Client: Which surface of the target does this binder cover?

Consultant: A patch of strands and neighbouring loops on a DUF695 domain-containing protein from Cytophagales, with hydrophobic side chains bordered by polar and charged ones.

Client: Here is the target: MNEKPYPFTLSRTEYRYEFVSVSLEKEVRKIVLLSQTDAINIFNLALLDVLEDGETSDISETRNDDLKTVLATVIQIINTFLTTKPNCLIAFKGSDQRRQRLYRIVISRELSEIRKKFDVFGGIGNTIHLFESNKQFDYYLIQKL

And the starting minibinder, 63 residues long: MVIKLIMDFTGMTDEEVMELLKASLQKDLAKAKSPEEKRLAKVVFIFRLAYYKAPGFLDRFMN

Backbone model:
């Protein structure tokens, strides 16, 4: 066959996890979206709310008493993903500084359990550090041990 | 241990960049004082290579 092949590209891979956050006052559908970055083994994690019109948002304020339960659920999703893909890195950040602080608090509370199976690092601008409970980071990195 | 991600690759071939990244990894490993720091050095190598291949990949994290 002497035919010139059509050009092709590799599309990015996405993994979608859904759950419902339940508080005394309301239910909110949540999506954890793991998207392949331009770096093939690095995935970005986004936590999204499904709004009443069906659109998603990463900036809605959660006043649910269950925020810590939501973030524990995200940690378990990360565990499920990295167990099947142990050579991957997950990177994520909150949409604002309040969420970054809340993520630090939850990671710190769960750190001894997380470190049994994972490394946690923190990024500040152009630098990467070992995670520390008393330090603010711009983003977090997680990989399987 | 704190490691910078962005390096200047101006005027370098792919082979020269790879040699620089490998040399930088060995330097970081030599400075590491724990298994955690050695794994950090390896993650930094992966990120530096990713940045070289796709410079925009960090924009969402660095604002």
């Amino acid at each position: 066959m002497n035919e010139k092949p059509y050009p092709f590209t590799l599309s990015r891979t996405e993994y979608r996890y859904e759950f419902v956050s339940v508080s005394l006052e309301k239910e909110v559908r949540k999506i954890v979206l793991l998207s392949q970055t331009d770096a093939i083994n690095i995935f970005n994690l986004a936590l999204l709310d499904v709004l009443e019109d069906g659109e998603t948002s990463d900036i809605s304020e959660t006043r649910n008493d269950d925020l810590k339960t939501v973030l524990a659920t995200v940690i378990q999703i990360i565990n499920t993903f990295l167990t099947t893909k142990p050579n991957c890195l997950i990177a994520f950040k909150g949409s604002d500084q309040r969420r970054q602080r809340l993520y630090r608090i939850v990671i710190s509370r769960e750190l001894s359990e997380i470190r049994k199976k994972f490394d946690v690092f923190g990024g500040i601008g152009n630098t990467i550090h070992l995670f520390e409970s008393n330090k603010q980071f711009d983003y977090y990195l997680i990989q399987k041990l | 241990m704190v490691i910078k991600l962005i390096m200047d690759f101006t005027g370098m071939t792919d082979e020269e960049v790879m040699e620089l990244l490998k040399a930088s990894l060995q330097k970081d490993l030599a400075k590491a004082k724990s298994p955690e720091e050695k794994r950090l050095a390896k993650v930094v190598f992966i990120f530096r290579l990713a940045y070289y291949k796709a410079p925009g990949f960090l924009d969402r994290f660095m604002n």

Consultant: Every structure and effect on binding we discuss is computed, not measured.

Client: The first step swaps I to V at position 46, in the binder's second helix, where isoleucine grazes target I42. Is binding lost?

Consultant: No, it's predicted to be preserved. Valine grazes I42 too, so the missing carbon probably matters little. The start remains our working design, the one each swap is made on and compared with.

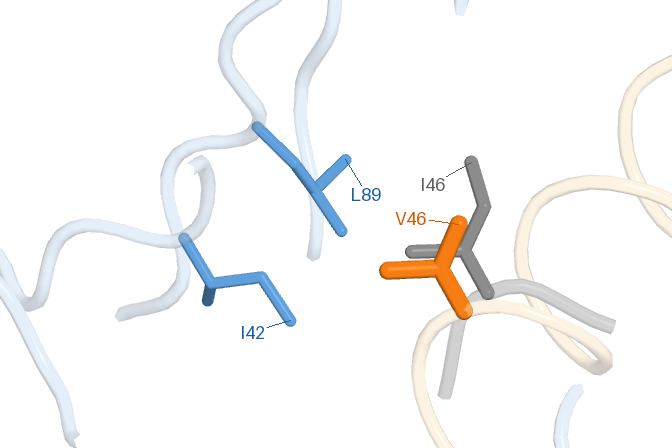
I to V at position 46 beside target I42 and L89, with the old side chain gray, the new orange and target residues blue. These views use one predicted model apiece and draw its polar contacts as dashes; a bond that most other predictions lack is treated as absent in the text.

Client: Binder K27, in the first helix, has no lasting target contact. Does K to S at position 27 sacrifice binding strength?

Consultant: No, modelled strength holds. Serine doesn't engage the target either, which likely explains it. We keep lysine.

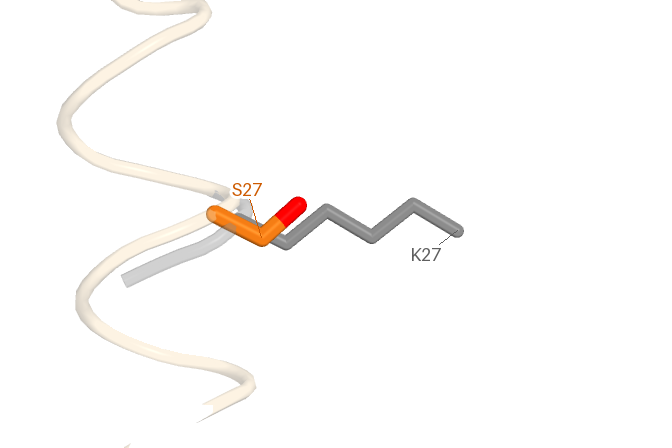
K to S at position 27, with no target residue near enough to draw.

Client: Binder R39, in the second helix, forms a salt bridge with target D119 and lies against L145. Is the variant with R to P at position 39 a weaker or stronger partner?

Consultant: Weaker, by prediction. Proline meets target D119 and F121, but the salt bridge and L145 contact go. Losing the charge probably hurts, and proline may also strain the helix. Arginine stays.

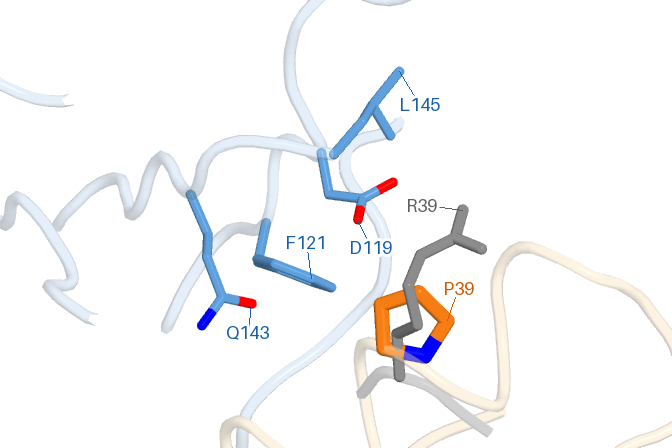
R to P at position 39, with target D119, F121 and L145.

Client: Binder I3 hydrogen-bonds to target I128, backbone to backbone, while binder L40 nestles among target F121, I128, H129 and L130. Should I prioritize I to R at position 3 with L to Q at position 40?

Consultant: No, drop the pair; predicted binding falls sharply, and the binder can't be placed reliably. Polar glutamine in a largely hydrophobic site is a plausible cause, though this step can't separate the swaps.

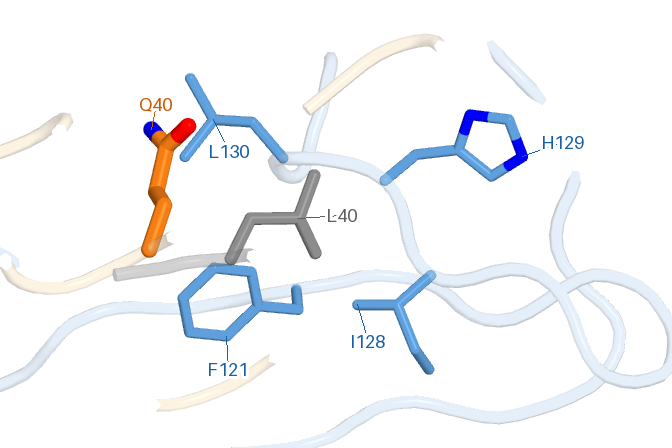
L to Q at position 40, with target F121, I128, H129 and L130.

Client: Binder F47, in the second helix, rests on target I42, L89, I128 and L141. Does F to S at position 47 make the binder less effective?

Consultant: No, about equally effective in the model. Serine only brushes I42 and L89, and the contacts don't explain why losing the ring costs so little. The working design keeps phenylalanine.

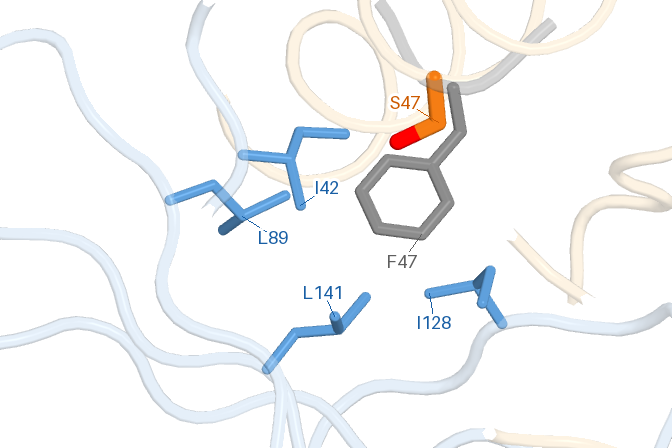
F to S at position 47, with target I42, L89, I128 and L141.

Client: Binder K4 skims target N126 and T127, and binder E37 skims target L130. Does K to L at position 4 with E to V at position 37 favour binding or disfavour it?

Consultant: Neither, the prediction suggests. The new side chains skim the same residues, probably too lightly for their hydrophobicity to pay. Neither is carried forward.

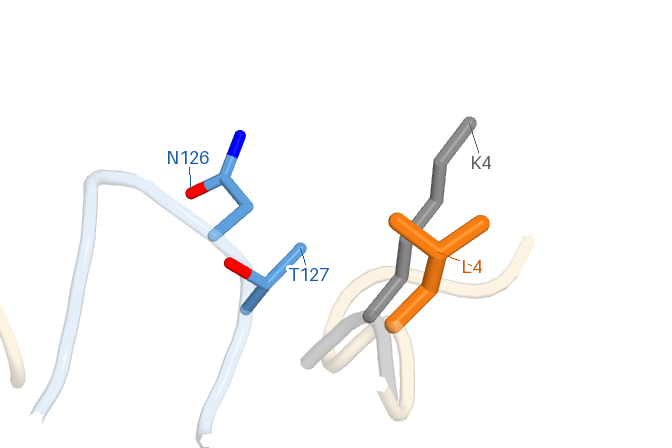
K to L at position 4, with target N126 and T127.

Client: Back to the second-helix leucine among target F121, I128, H129 and L130. Is binding lost with L to E at position 40?

Consultant: Yes, predicted binding declines steeply, leaving no trustworthy bound arrangement. Burying a carboxylate there would likely cost its hydration as well as leucine's fit. Leucine stays.

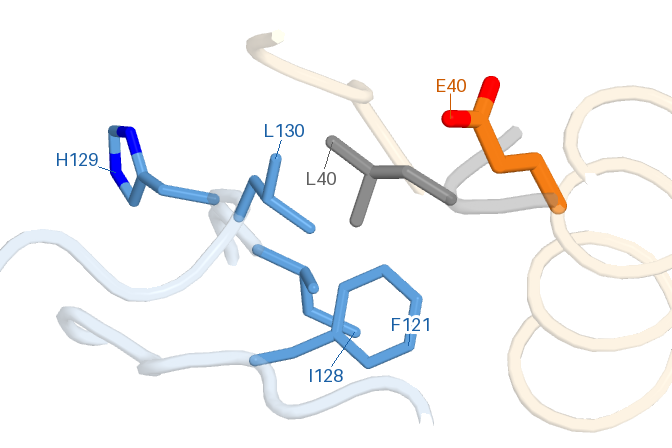
L to E at position 40, with target F121, I128, H129 and L130.

Client: Does R to K at position 39, replacing the arginine against target D119 and L145, sacrifice strength?

Consultant: Yes, computed strength drops. Lysine keeps the D119 salt bridge but loses L145, suggesting that charge alone is insufficient and arginine's reach matters. We pass on it.

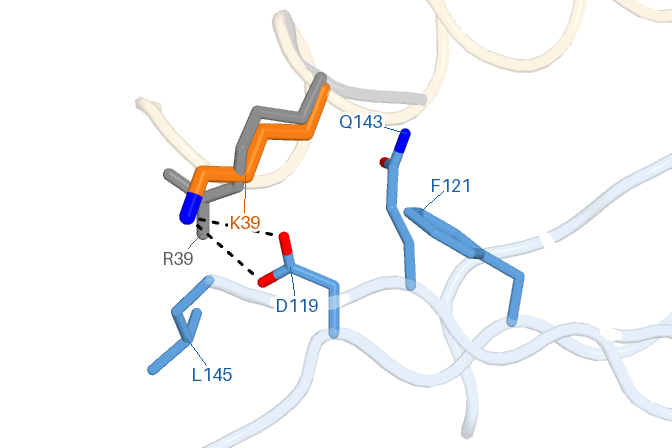
R to K at position 39, with target D119, F121 and L145.

Client: Take L to I at position 40, where leucine contacts target F121 and I128 through L130. Weaker or stronger partner?

Consultant: Much weaker, as modelled, with no dependable placement on the target. Isoleucine matches leucine in size and hydrophobicity but branches nearer the backbone, so the site apparently selects for shape too. We keep leucine.

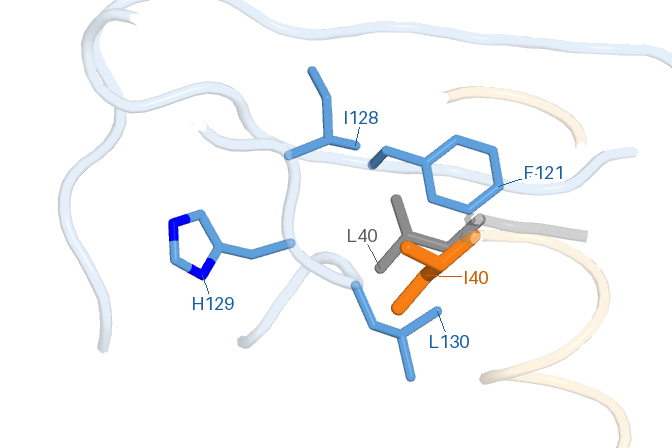
L to I at position 40, with target F121, I128, H129 and L130.

Client: Binder F61, in the third helix, sits against target A91 and Y139. Should I prioritize F to Y at position 61 together with R to Y at position 39, which replaces target D119's salt-bridge partner?

Consultant: No, set it aside; expected binding falls a long way. Binder Y39 still touches target D119 and L145, without the salt bridge. Binder Y61 keeps its neighbours and adds a hydrogen bond to target N44. The missing charge may contribute, but either swap could be responsible.

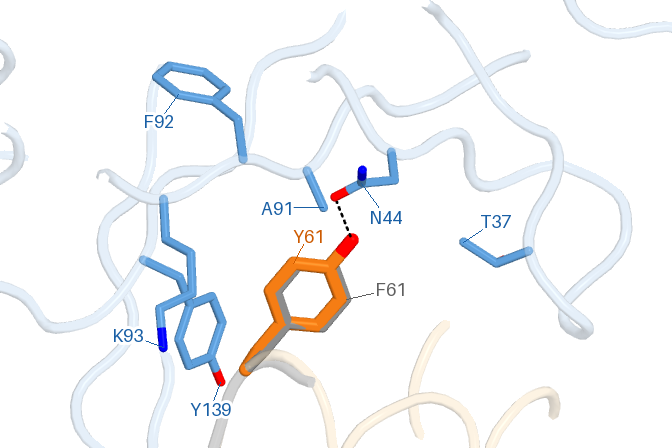
F to Y at position 61, with target N44, A91 and Y139.

Client: Does R to N at position 39, again replacing the arginine on target D119 and L145, leave the binder less effective?

Consultant: Yes, less effective by prediction. Asparagine hydrogen-bonds to D119 but misses L145, and a short, neutral amide seems a poor substitute for a long, charged side chain. The working design is unchanged.

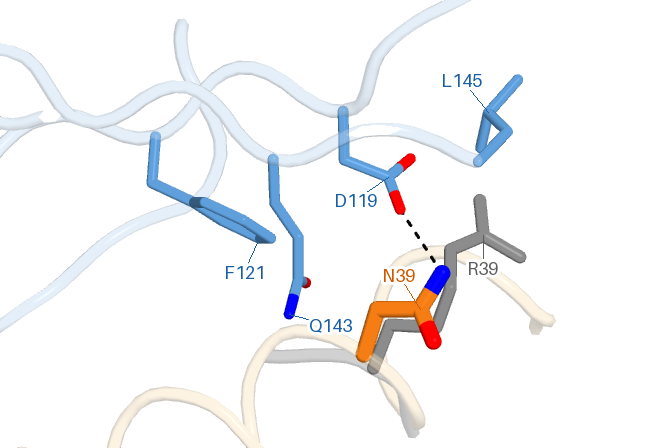
R to N at position 39, with target D119, F121 and L145.

Client: Binder I3 pairs with target I128's backbone, and binder V43, in the second helix, touches target F121. Does I to T at position 3 with V to I at position 43 favour binding or disfavour it?

Consultant: Neither, as computed. Binder I43 adds target L89, while T3 loses the backbone bond. A gain and a loss may cancel, or both may be minor. We adopt neither.

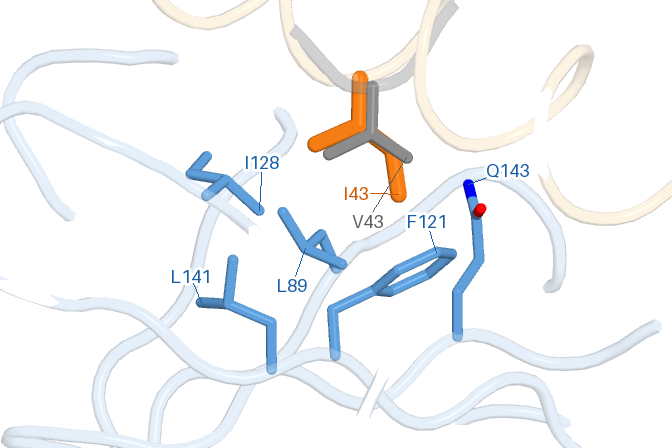
V to I at position 43, with target L89, F121 and I128.

Client: Binder R60, in the third helix, hydrogen-bonds through its backbone to target K93. Is binding lost with R to Q at position 60?

Consultant: No, a gain is predicted. Glutamine lies against target T37 and hydrogen-bonds to both the side chain and backbone of D38, while binder F61 picks up target T37 and I42. An amide that both donates and accepts hydrogen bonds may suit this loop. Q60 joins the working design.

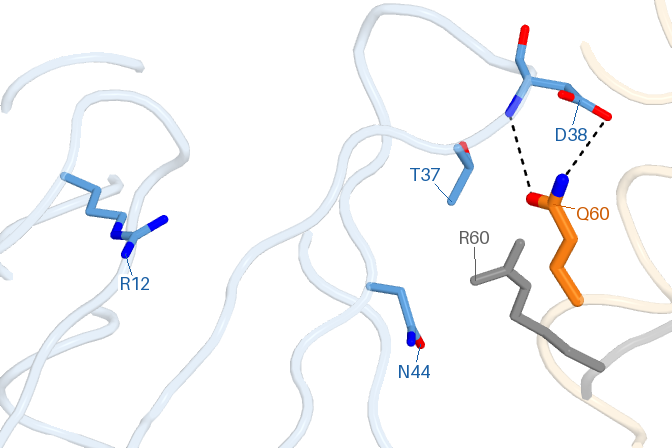
R to Q at position 60, with target T37, D38 and N44.

Client: Binder F47 now contacts target I42, I128, Y139 and L141. Does F to K at position 47 sacrifice strength?

Consultant: Yes, a great deal in the prediction, and no credible complex emerges. Since serine is tolerated, the likely trouble is putting a charge on this hydrophobic patch, more than losing the ring. Lysine is left out.

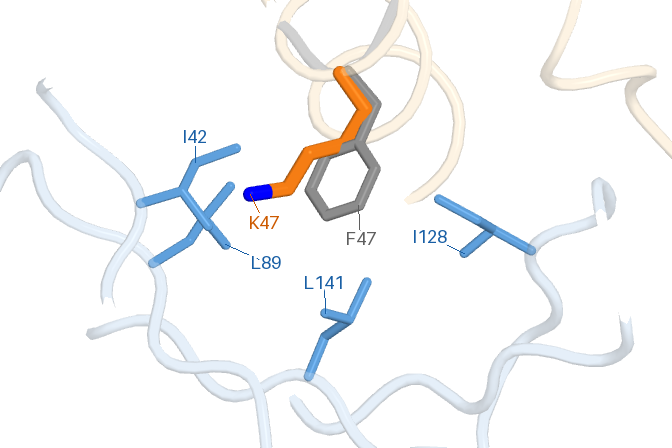
F to K at position 47, laid onto the earlier design's pose, with target I42, L89, I128 and L141.

Client: Binder E37 now leans on target L130, and binder F57, in the third helix, on target T37, A39 and I42. Does E to D at position 37 with F to S at position 57 give a weaker or stronger partner?

Consultant: Weaker, the model indicates. Binder D37 hardly reaches target L130, binder S57 touches target D38 instead, and binder Q60 loses target T37 and a hydrogen bond to D38. The ring may support that corner, but neither swap is isolated. Both are dropped.

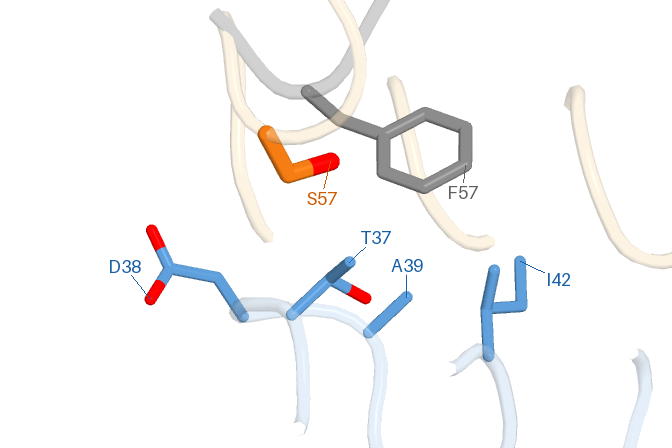
F to S at position 57, with target T37, D38, A39 and I42.

Client: Binder L5, in the opening loop, pairs backbones with target N126 and touches N126 and I128. Should I prioritize L to I at position 5?

Consultant: Yes, predicted binding rises. Isoleucine keeps those contacts, and the backbones of binder I5 and I6 each regain a hydrogen bond to N126. Its branching favours an extended chain, which may steady this segment along the target. I5 enters the working design.

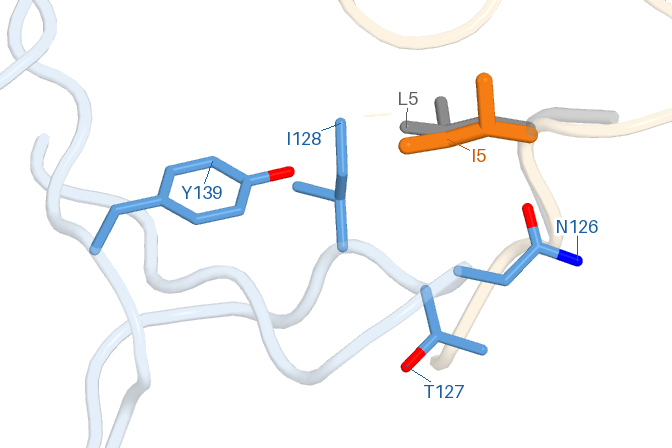
L to I at position 5, with target N126, T127 and I128.

Client: Binder I3 bonds to target I128's backbone, and binder F47 covers target I42, I128, Y139 and L141. Does I to L at position 3 with F to L at position 47 render the binder less effective?

Consultant: No, more effective, as modelled. L3 keeps the backbone bond, L47 settles on target L89 and I128, and binder M62 gains target Y139. A smaller hydrophobic residue may fit more easily, though the credit belongs to the pair. Both are carried forward.

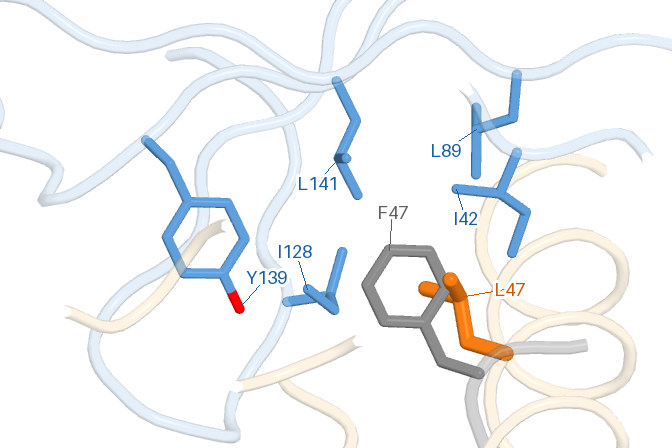
F to L at position 47, with target I42, L89, I128, Y139 and L141.

Client: With binder R39 on target D119 and L145, and binder L47 on target L89 and I128, does R to H at position 39 plus L to W at position 47 favour binding or disfavour it?

Consultant: Disfavours it, by prediction. Histidine hydrogen-bonds to D119 without the salt bridge or L145, and tryptophan contacts target L89, A91 and L141. That resembles earlier losses of arginine, though tryptophan's bulk could contribute. We take neither.

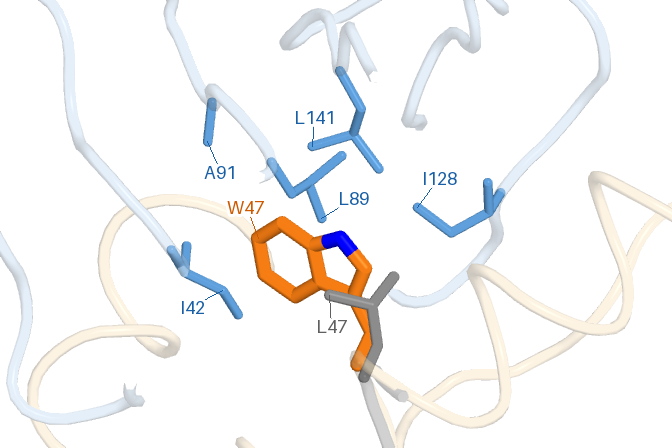
L to W at position 47, with target L89, A91, I128 and L141.

Client: Binder G56, in the third helix, only just meets target D38. Is binding lost with G to E at position 56?

Consultant: No, it's expected to hold about level. The glutamate's backbone hydrogen-bonds to D38, but the two negative charges sit close, perhaps offsetting that gain. Glycine stays.

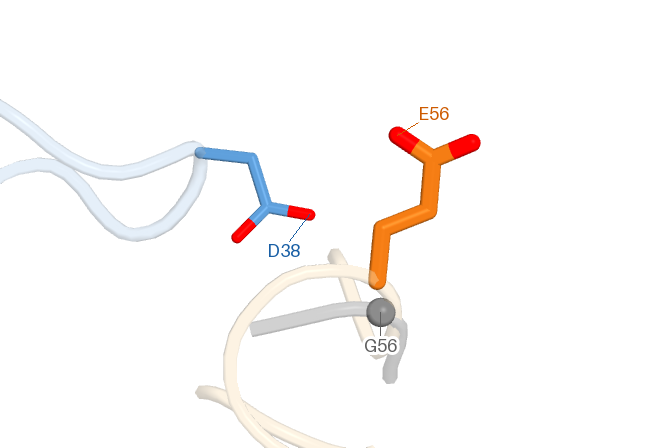
G to E at position 56, with target D38.

Client: Which design ranks highest overall?

Consultant: The working design with L3, I5, L47 and Q60, predicted to bind far better than the start, with a confidently modelled interface. Its sequence is: MVLKIIMDFTGMTDEEVMELLKASLQKDLAKAKSPEEKRLAKVVFILRLAYYKAPGFLDQFMN

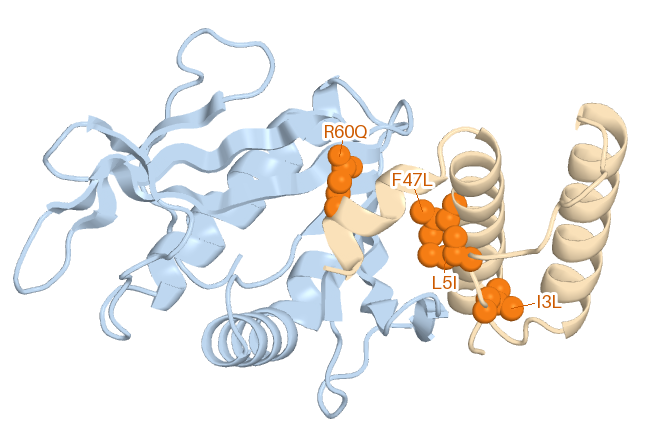
The whole final complex, target pale blue and binder pale orange, with side chains that differ from the start as orange spheres.

Client: So what does this target want from a binder?

Consultant: The predictions favour an opening segment whose backbone pairs with target I128 and N126 at binder positions 3 and 5, with isoleucine at 5. In the second helix, they favour leucine at 40, fitted against target F121 and I128 through L130, and arginine at 39, combining a salt bridge to target D119 with reach to L145. Position 47 is more forgiving, with leucine, alongside leucine at 3, in the best design. In the third helix, they favour glutamine at 60 by target T37 and D38, with phenylalanines retained at 57 and 61, though neither is varied alone. They argue against replacing binder R39, even with lysine, putting lysine's charge at 47, or changing L40, even to isoleucine.